Side-chain swaps in an antibody against a Bradyrhizobium DUF6894 protein

The target is a DUF6894 domain-containing protein from Bradyrhizobium: MSRFFFDLFFDRYVVLDPGGMLFEYPTSAAAAADELARHLLLMRSELRNSGSWIRVRDERRREVYRSSIDPDAAGGSTT

The starting antibody Fv, with heavy (H:) and light (L:) chains each numbered sequentially, is: VH: QVQLVQSGAEVKKPGSSVKVSCKASGGSISNYAVGWVRQAPGQGLEWMGVIVPAFDLTDYPQRFQGRVTITADESTATAYMELRSLRSDDTAVYYCARGRDGEIFSLYFAYWGQGTLVTVSS VL: DIQMTQSPSSLSASVGDRVTITCRASDMIFHFLNWYQHKPGEAPKLLIYSADILETGVPSRFSGSGSGTDFTLTINNLQPEDFATYYCQQDFGLLASFGGGTKVEIK

Here is the predicted structure of the unmutated complex.
């Protein structure tokens, strides 16, 4: 079990996840990031076509996964 | 540590506006979320909105859209909340709040102002 | 907007008791849930953030748990200073809303 953090990047902003969630495997954290991204898009329409994403960090502060919030608009790359 | 000091109590008539100030003493507001929360008598805490001054970001819940404006003056480390078209049910204690040191863009609040009573009566 | 439902709205307890307060979100908020203590004449006090992280200076008899939509605040060995109203607050997606509060009263 290790803790993974789900940071939101949208527009010029970063919202850091202060507490994270526990997962046994990094692939479970990646799946959770995809679910989180989907829920955010449904909840905040301004994220549509915004090039936003969720960064998954591990306990060593390394990015281990990235999930696009609007994959159709993102075309597979955001910054 | 940082202290949030709010302006004093106000008595207002229906239809008017109120502007409450919130000054960060011993700290900054520029890269922090400064939120506003109120509590009407006998009621729970109610979210009113947020500003993050360095990003010129504001956000308001739908029930306050069009009636509330939150602003900031970074040079004086002061945030302001203006509520317009006041009604008697806007009588409440109004609080400002700021995130922890080292937490950028967080809407969980470690620092709170002392509260400002706004009374709306004819 | 995400609605937060707290239960119970009030409870009576004695010093030394264990109390449990629940909070339910109307939609998925993951772990983005905070708890506050509020006493009359004082500003709210942050107890727990990110569902289960204890704020600095808060006694370890307070704990939080849950994720997704269902969350719990537990106070073990209730002390006289713990009689207060407790609020959950979600902050998912730069949105915030509070639960209705739970008043913990002396029995």
């Amino acid at each position: 079990m290790s803790r993974f953090f789900f940071d939101l990047f949208f527009d010029r902003y970063v919202v850091l996840d202060p507490g994270g969630m526990l997962f046994e495997y990094p692939t479970s954290a990646a799946a959770a990031a995809d679910e989180l991204a989907r829920h955010l898009l449904l909840m905040r329409s301004e994220l549509r076509n915004s090039g936003s994403w969720i960064r998954v960090r591990d306990e060593r502060r390394r990015e281990v996964y990235r999930s696009s919030i609007d994959p159709d608009a993102a075309g597979g790359s955001t910054t | 540590q940082v202290q949030l000091v709010q302006s004093g109590a106000e008595v207002k008539k229906p239809g008017s506006s109120v502007k409450v100030s919130c000054k960060a003493s011993g700290g900054s507001i520029s890269n922090y979320a400064v939120g506003w929360v109120r509590q009407a008598p006998g009621q729970g805490l109610e979210w009113m909105g947020v500003i993050v001054p360095a990003f010129d970001l504001t956000d308001y819940p739908q029930r306050f859209q069009g009636r509330v404006t939150i602003t900031a003056d970074e040079s004086t480390a002061t945030a302001y909340m203006e509520l317009r078209s006041l009604r008697s049910d806007d009588t409440a204690v109004y609080y400002c709040a700021r995130g922890r040191d080292g937490e950028i863009f967080s809407l969980y609040f470690a620092y709170w102002g002392q509260g400002t009573l706004v009374t709306v009566s004819s | 907007d995400i609605q937060m439902t707290q239960s119970p709205s009030s409870l009576s307890a004695s010093v030394g008791d264990r109390v449990t307060i629940t909070c339910r979100a109307s939609d998925m908020i993951f772990h983005f849930l905070n708890w506050y203590q509020h006493k009359p004449g004082e500003a709210p006090k942050l107890l727990i953030y990110s569902a289960d992280i204890l704020e600095t200076g808060v006694p370890s008899r307070f704990s939080g748990s849950g994720s997704g939509t269902d969350f719990t605040l537990t106070i073990n060995n209730l002390q006289p200073e713990d009689f207060a109203t407790y609020y959950c607050q979600q902050d998912f997606g730069l949105l915030a809303s509070f639960g209705g509060g739970t008043k913990v009263e002396i029995k």

Nothing here is measured in the laboratory; all structures and effects on binding are computational predictions.

The first mutant, H:F55E in CDR-H2, is predicted to bind worse than the starting design, which serves as the baseline. H:F55 packs against target Y13 and makes a backbone hydrogen bond to target R12. Glutamate still touches Y13 but loses the hydrogen bond, and its charged tip is probably a poorer partner for an aromatic ring.

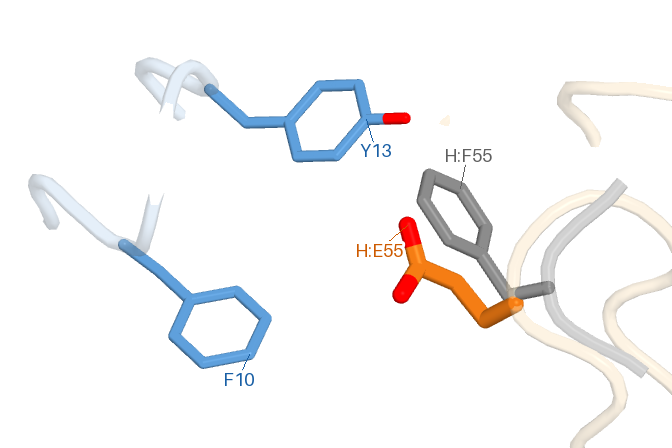
H:F55E beside target F10 and Y13, with the old binder laid onto the new pose, the old side chain gray, the new one orange and target residues blue. Dashes in these pictures mark polar contacts in a single prediction; the text counts only contacts that most of the models share.

With L:F92S in CDR-L3, predicted binding is greatly reduced. The phenylalanine lies against target L36, H39, L40 and M43, a mostly hydrophobic helix face. The mutant has no reliable modelled pose, but a small polar serine would presumably leave that face uncovered.

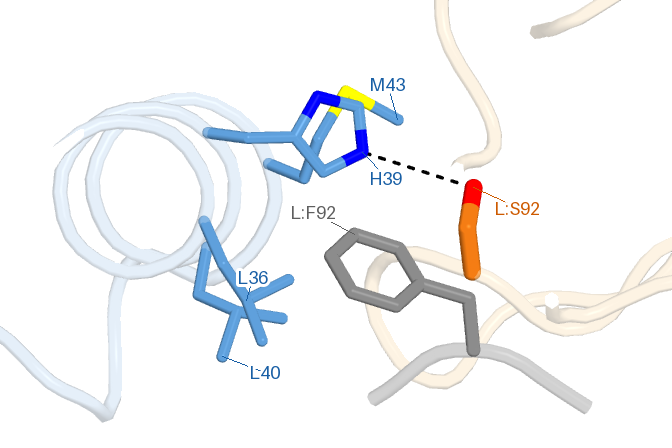
L:F92S with target L36, H39, L40 and M43.

H:F55M is predicted to bind better. Methionine gives up the backbone bond to target R12, but keeps Y13 and reaches target F10, while neighboring H:A54 gains a backbone hydrogen bond to Y13. A flexible, nonpolar chain may settle more easily against these rings. The swap joins the baseline.

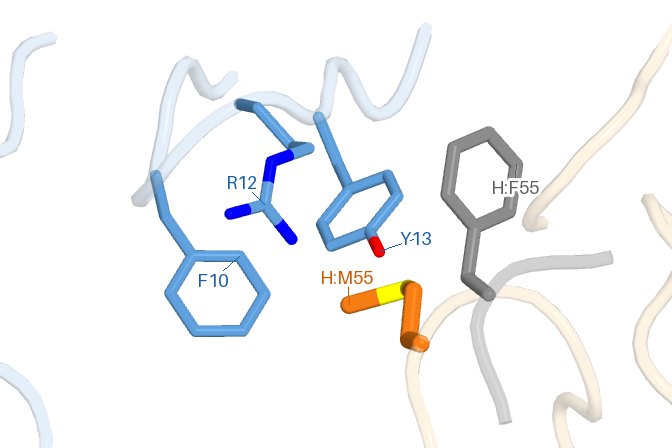
H:F55M with target F10, R12 and Y13.

L:F30Q, in CDR-L1, gives a much poorer predicted binder. L:F30 rests on target E35, L36 and H39, further along the helix that L:F92 covers. No dependable pose emerges with glutamine, which suggests that this baseline relies on the ring's packing.

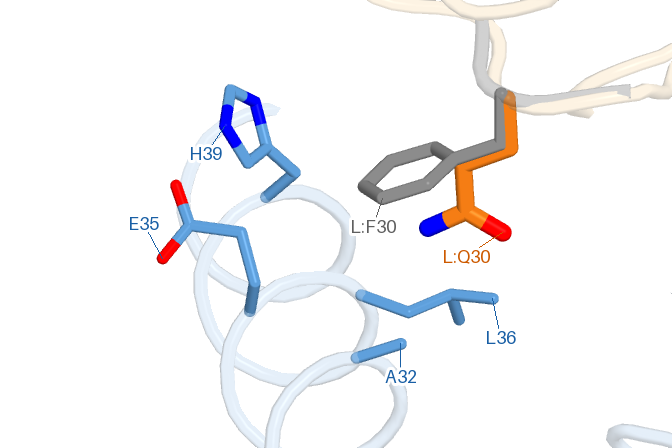
L:F30Q laid onto the earlier design's pose, with target A32, E35, L36 and H39.

The swap L:F92D is predicted to be very harmful. Like serine, aspartate leaves the complex without a trustworthy pose. It removes the ring from target L36, H39, L40 and M43, and would also put a charge on a greasy surface, where shedding water is costly.

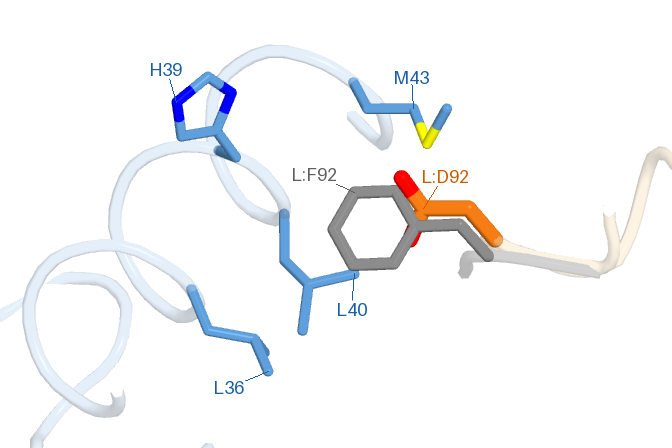
L:F92D laid onto the earlier design's pose, with target L36, H39, L40 and M43.

A mutant combining H:F105N in CDR-H3, L:S50R in CDR-L2 and L:F92Q is expected to be a far weaker binder. In the baseline, H:F105 packs on target Y13 and V15, L:S50 hydrogen-bonds to the backbone of target G19, and L:F92 covers the helix. Two rings become amides, and a small side chain becomes long and charged. The pose is uncertain and no single swap can be blamed, though the result fits the other polar replacements of L:F92.

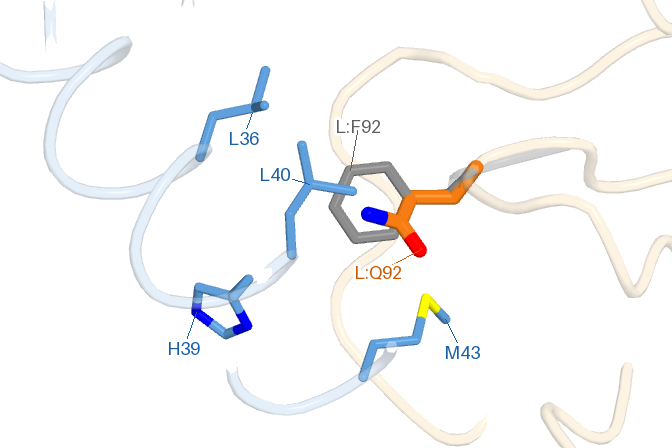
L:F92Q laid onto the earlier design's pose, with target L36, H39, L40 and M43.

L:Y49V, in the framework just before CDR-L2, is predicted to bind much worse. Tyrosine packs against target P18, whereas the short valine only grazes it. L:F32 also loses target D17, and L:S50 loses both its packing and its hydrogen bond with target G19. The contact with proline may therefore steady this whole target loop against the light chain.

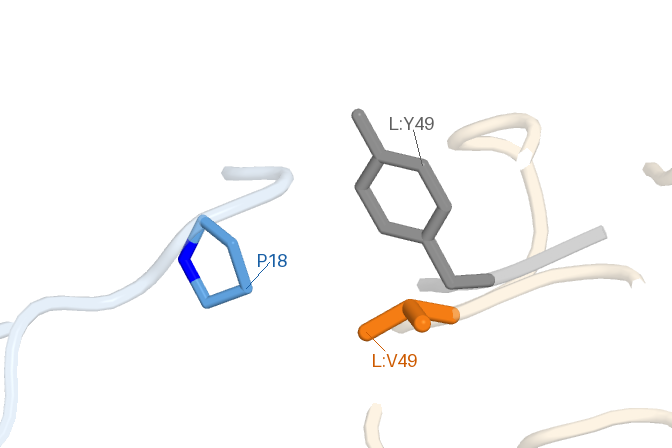
L:Y49V with target P18.

Predicted binding is sharply reduced by L:F32H in CDR-L1. The phenylalanine touches target D17 and L36, bridging the loop and the helix. Histidine is also a flat ring, but smaller and more polar, and it may fill that space poorly. The model offers no convincing pose against which to check this.

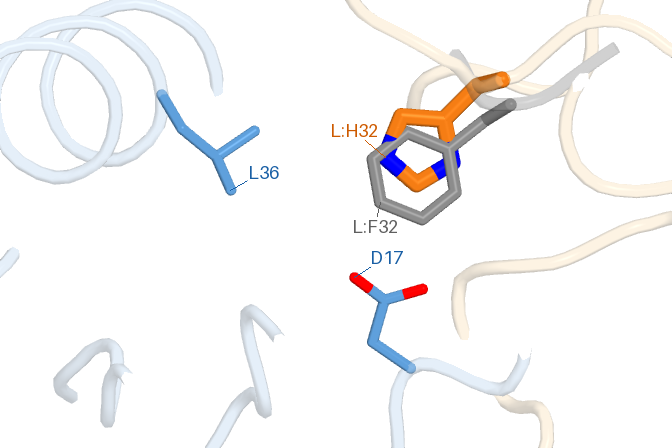
L:F32H with target D17 and L36.

H:F105L leaves predicted binding essentially unchanged. Leucine keeps the contact with target V15 and gives up the one with Y13. An aliphatic side chain apparently serves about as well as a ring on this target strand. The baseline retains phenylalanine.

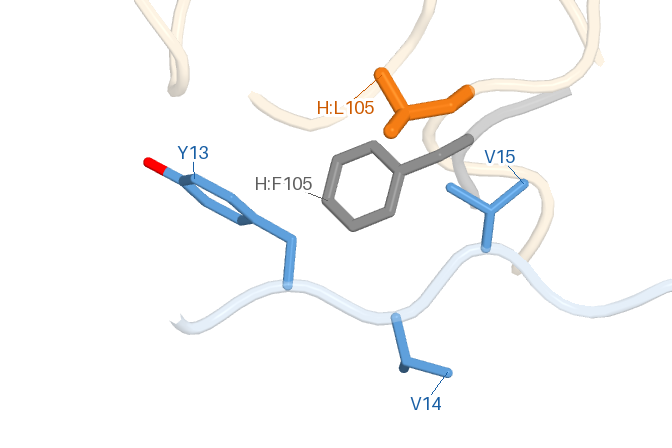
H:F105L with target Y13, V14 and V15.

L:Y49R is a far poorer predicted binder. Arginine is long, yet it scarcely meets target P18, and contacts vanish between L:F32 and target D17 and between L:L95 and target M43. Length alone seems insufficient here; the proline ring probably needs a nonpolar surface against it.

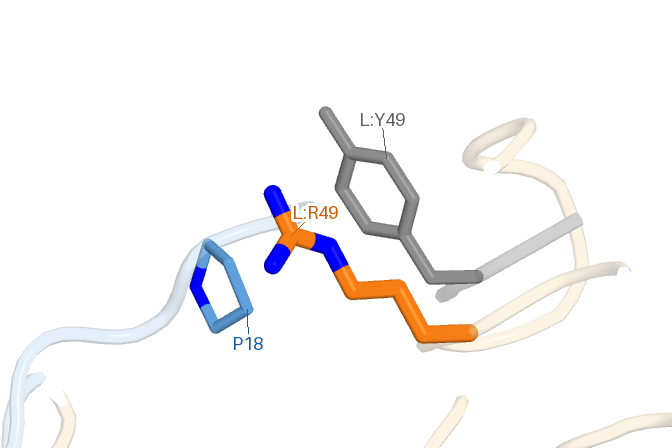
L:Y49R with target P18.

Together, H:M55E, H:F105L and L:G93F are predicted to bind better, and all three enter the baseline. In CDR-L3, L:G93 offers only a backbone hydrogen bond to target R44. Phenylalanine keeps that bond and packs against target L8, F10, L40, R44 and L47. H:E55 trades target F10 for a salt bridge and a backbone hydrogen bond to R12, still touching Y13, while H:L105 lies on target V14 and V15 instead of Y13 and V15. Lost along the way are the H:A54 bond to Y13, the H:D59 salt bridge to R44 and the L:L95 contact with M43.

Filling a hydrophobic patch with the new ring is a plausible source of the gain, since H:L105 alone is predicted to be neutral and H:E55 alone to be poorer than the original phenylalanine. Still, L:G93F is not tested by itself, so the credit belongs to the combination.

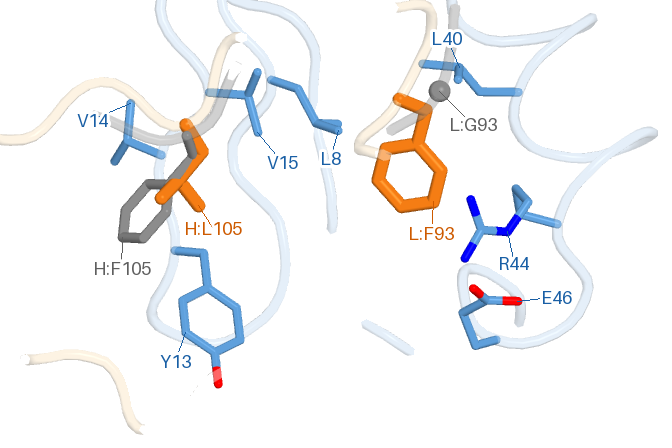
L:G93F and H:F105L with target L8, Y13, V14, V15, L40, R44 and E46.

L:Y49L is predicted to be harmless, with no clear gain. Leucine packs on target P18 as tyrosine does. It reaches further than valine and lacks arginine's charge, which may explain the difference, although those swaps belong to an earlier baseline. Tyrosine stays.

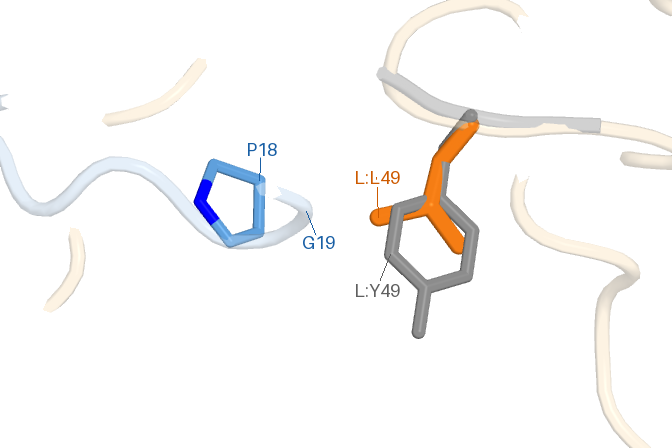
L:Y49L with target P18 and G19.

The mutant L:F93D is expected to be a much weaker binder. Aspartate merely brushes target M43 and R44, forfeiting the ring's packing and the backbone hydrogen bond. Elsewhere, H:E55 loses its backbone bond to target R12 and sits against F10, near the like charge of D11. H:L57 picks up target E46, while L:F32 and L:S50 lose their packing on the target loop. The patch appears to need hydrophobic bulk, and a nearby arginine does not make an acid suitable.

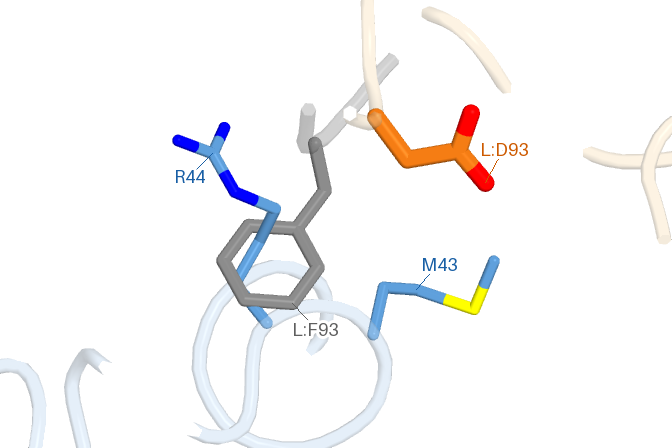
L:F93D with target M43 and R44, the old binder laid onto the new pose.

With L:H31N in CDR-L1, predicted binding is heavily reduced. Histidine hydrogen-bonds to target D17 and packs against F6, D17, G20 and M21. Asparagine can also form hydrogen bonds, but lacks the ring's broad surface. The mutant cannot be placed with confidence, so a need for both shape and polarity is an inference.

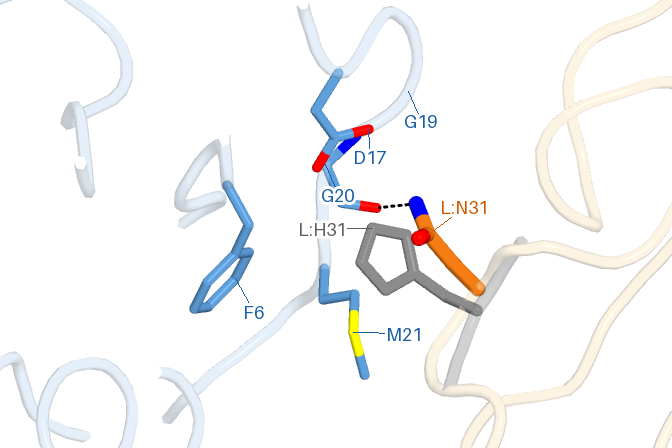
L:H31N with target F6, D17, G19, G20 and M21.

L:D52Y in CDR-L2 is predicted to bind worse. Aspartate forms a salt bridge with target R3. Tyrosine packs on and hydrogen-bonds to R3, and also bonds to the backbone of target G19 and G20. These added contacts apparently fail to repay the lost charge pair.

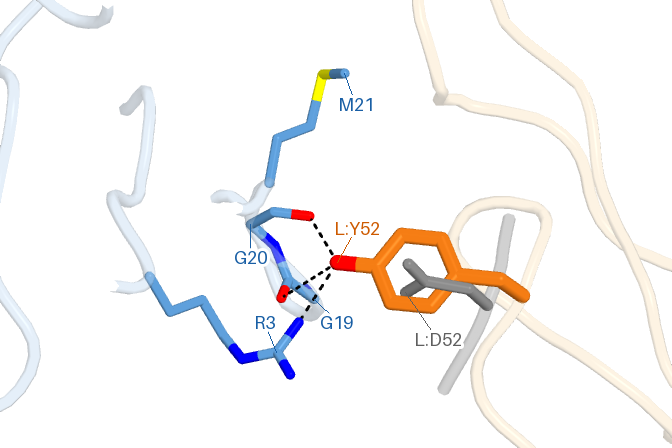
L:D52Y with target R3, G19, G20 and M21.

Combining L:F30R, L:D52E and L:F92I gives a poorer predicted binder. L:R30 replaces the ring's helix packing with a salt bridge to target E35, a hydrogen bond to the backbone of A32 and contact with M21. L:E52 preserves the salt bridge to target R3. L:I92 touches only target L40, where phenylalanine also covers L36 and M43. That thinner coverage may be the cost, but the swaps cannot be separated.

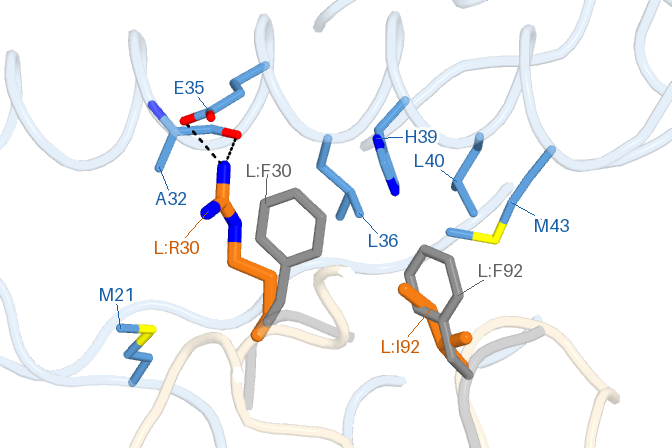
L:F30R and L:F92I with target M21, A32, E35, L36, H39, L40 and M43.

L:F32Y is predicted to be harmful. Tyrosine gains a hydrogen bond to the backbone of target F6, but the packing on target D17 and L36 disappears. Making room for the hydroxyl may displace the ring. As with histidine, a more polar ring fares worse than phenylalanine.

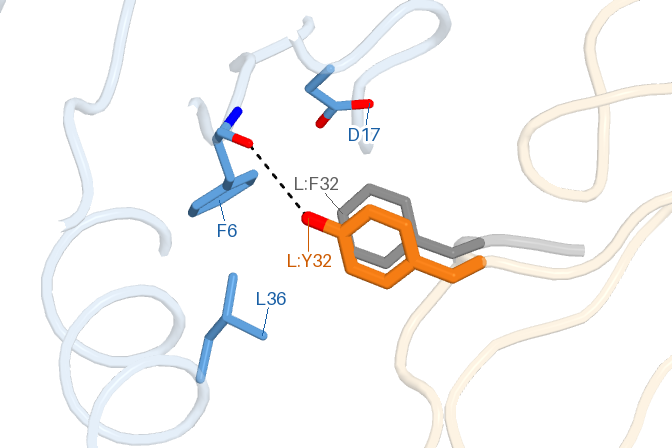
L:F32Y with target F6, D17 and L36.

When L:F30Q is made on the current baseline, predicted binding is improved, and the swap is kept. Glutamine leaves target E35, L36 and H39 and rests on M21. L:M28 gains target L36, and L:F93 shifts onto V15 and L36, releasing F10, L47 and its packing on R44. The same swap is predicted to be very harmful before H:E55, H:L105 and L:F93 are present. Perhaps L:F93 now anchors the helix well enough to free position L:30, though the contacts do not settle why glutamine comes out ahead.

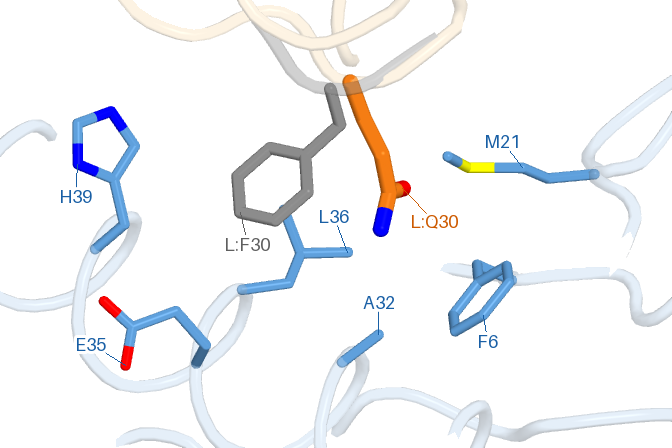
L:F30Q with target F6, M21, A32, E35, L36 and H39.

This mutant is the best design overall and is predicted to bind far better than the start, with a confidently modelled interface. It carries H:F55E, H:F105L, L:F30Q and L:G93F: VH: QVQLVQSGAEVKKPGSSVKVSCKASGGSISNYAVGWVRQAPGQGLEWMGVIVPAEDLTDYPQRFQGRVTITADESTATAYMELRSLRSDDTAVYYCARGRDGEILSLYFAYWGQGTLVTVSS VL: DIQMTQSPSSLSASVGDRVTITCRASDMIQHFLNWYQHKPGEAPKLLIYSADILETGVPSRFSGSGSGTDFTLTINNLQPEDFATYYCQQDFFLLASFGGGTKVEIK

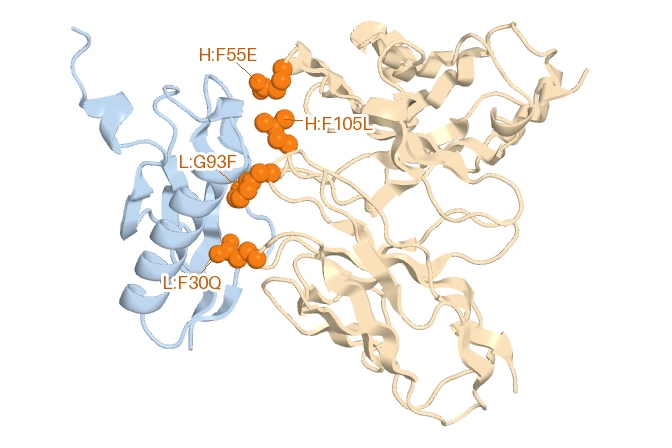
The final complex, with the target pale blue, the binder pale orange and side chains that differ from the start as orange spheres.

For this target, the predictions favor an interface carried largely by the light chain. Phenylalanines at L:92 and L:93 cover the hydrophobic surface formed by target L8, V15, L36, L40 and M43. The target loop from D17 to M21 is best met by histidine at L:31, phenylalanine at L:32 and tyrosine or leucine at L:49, while an acid at L:52 pairs with target R3. On the heavy chain, either phenylalanine or leucine at H:105 suits target V15.

The predictions disfavor small polar or acidic residues at L:92, an acid at L:93, asparagine at L:31, more polar rings at L:32, valine or arginine at L:49, and tyrosine at L:52. Positions H:55 and L:30 depend on their setting. Methionine is the favored single swap at H:55, and glutamate there and glutamine at L:30 appear in better predicted binders only alongside H:L105 and L:F93.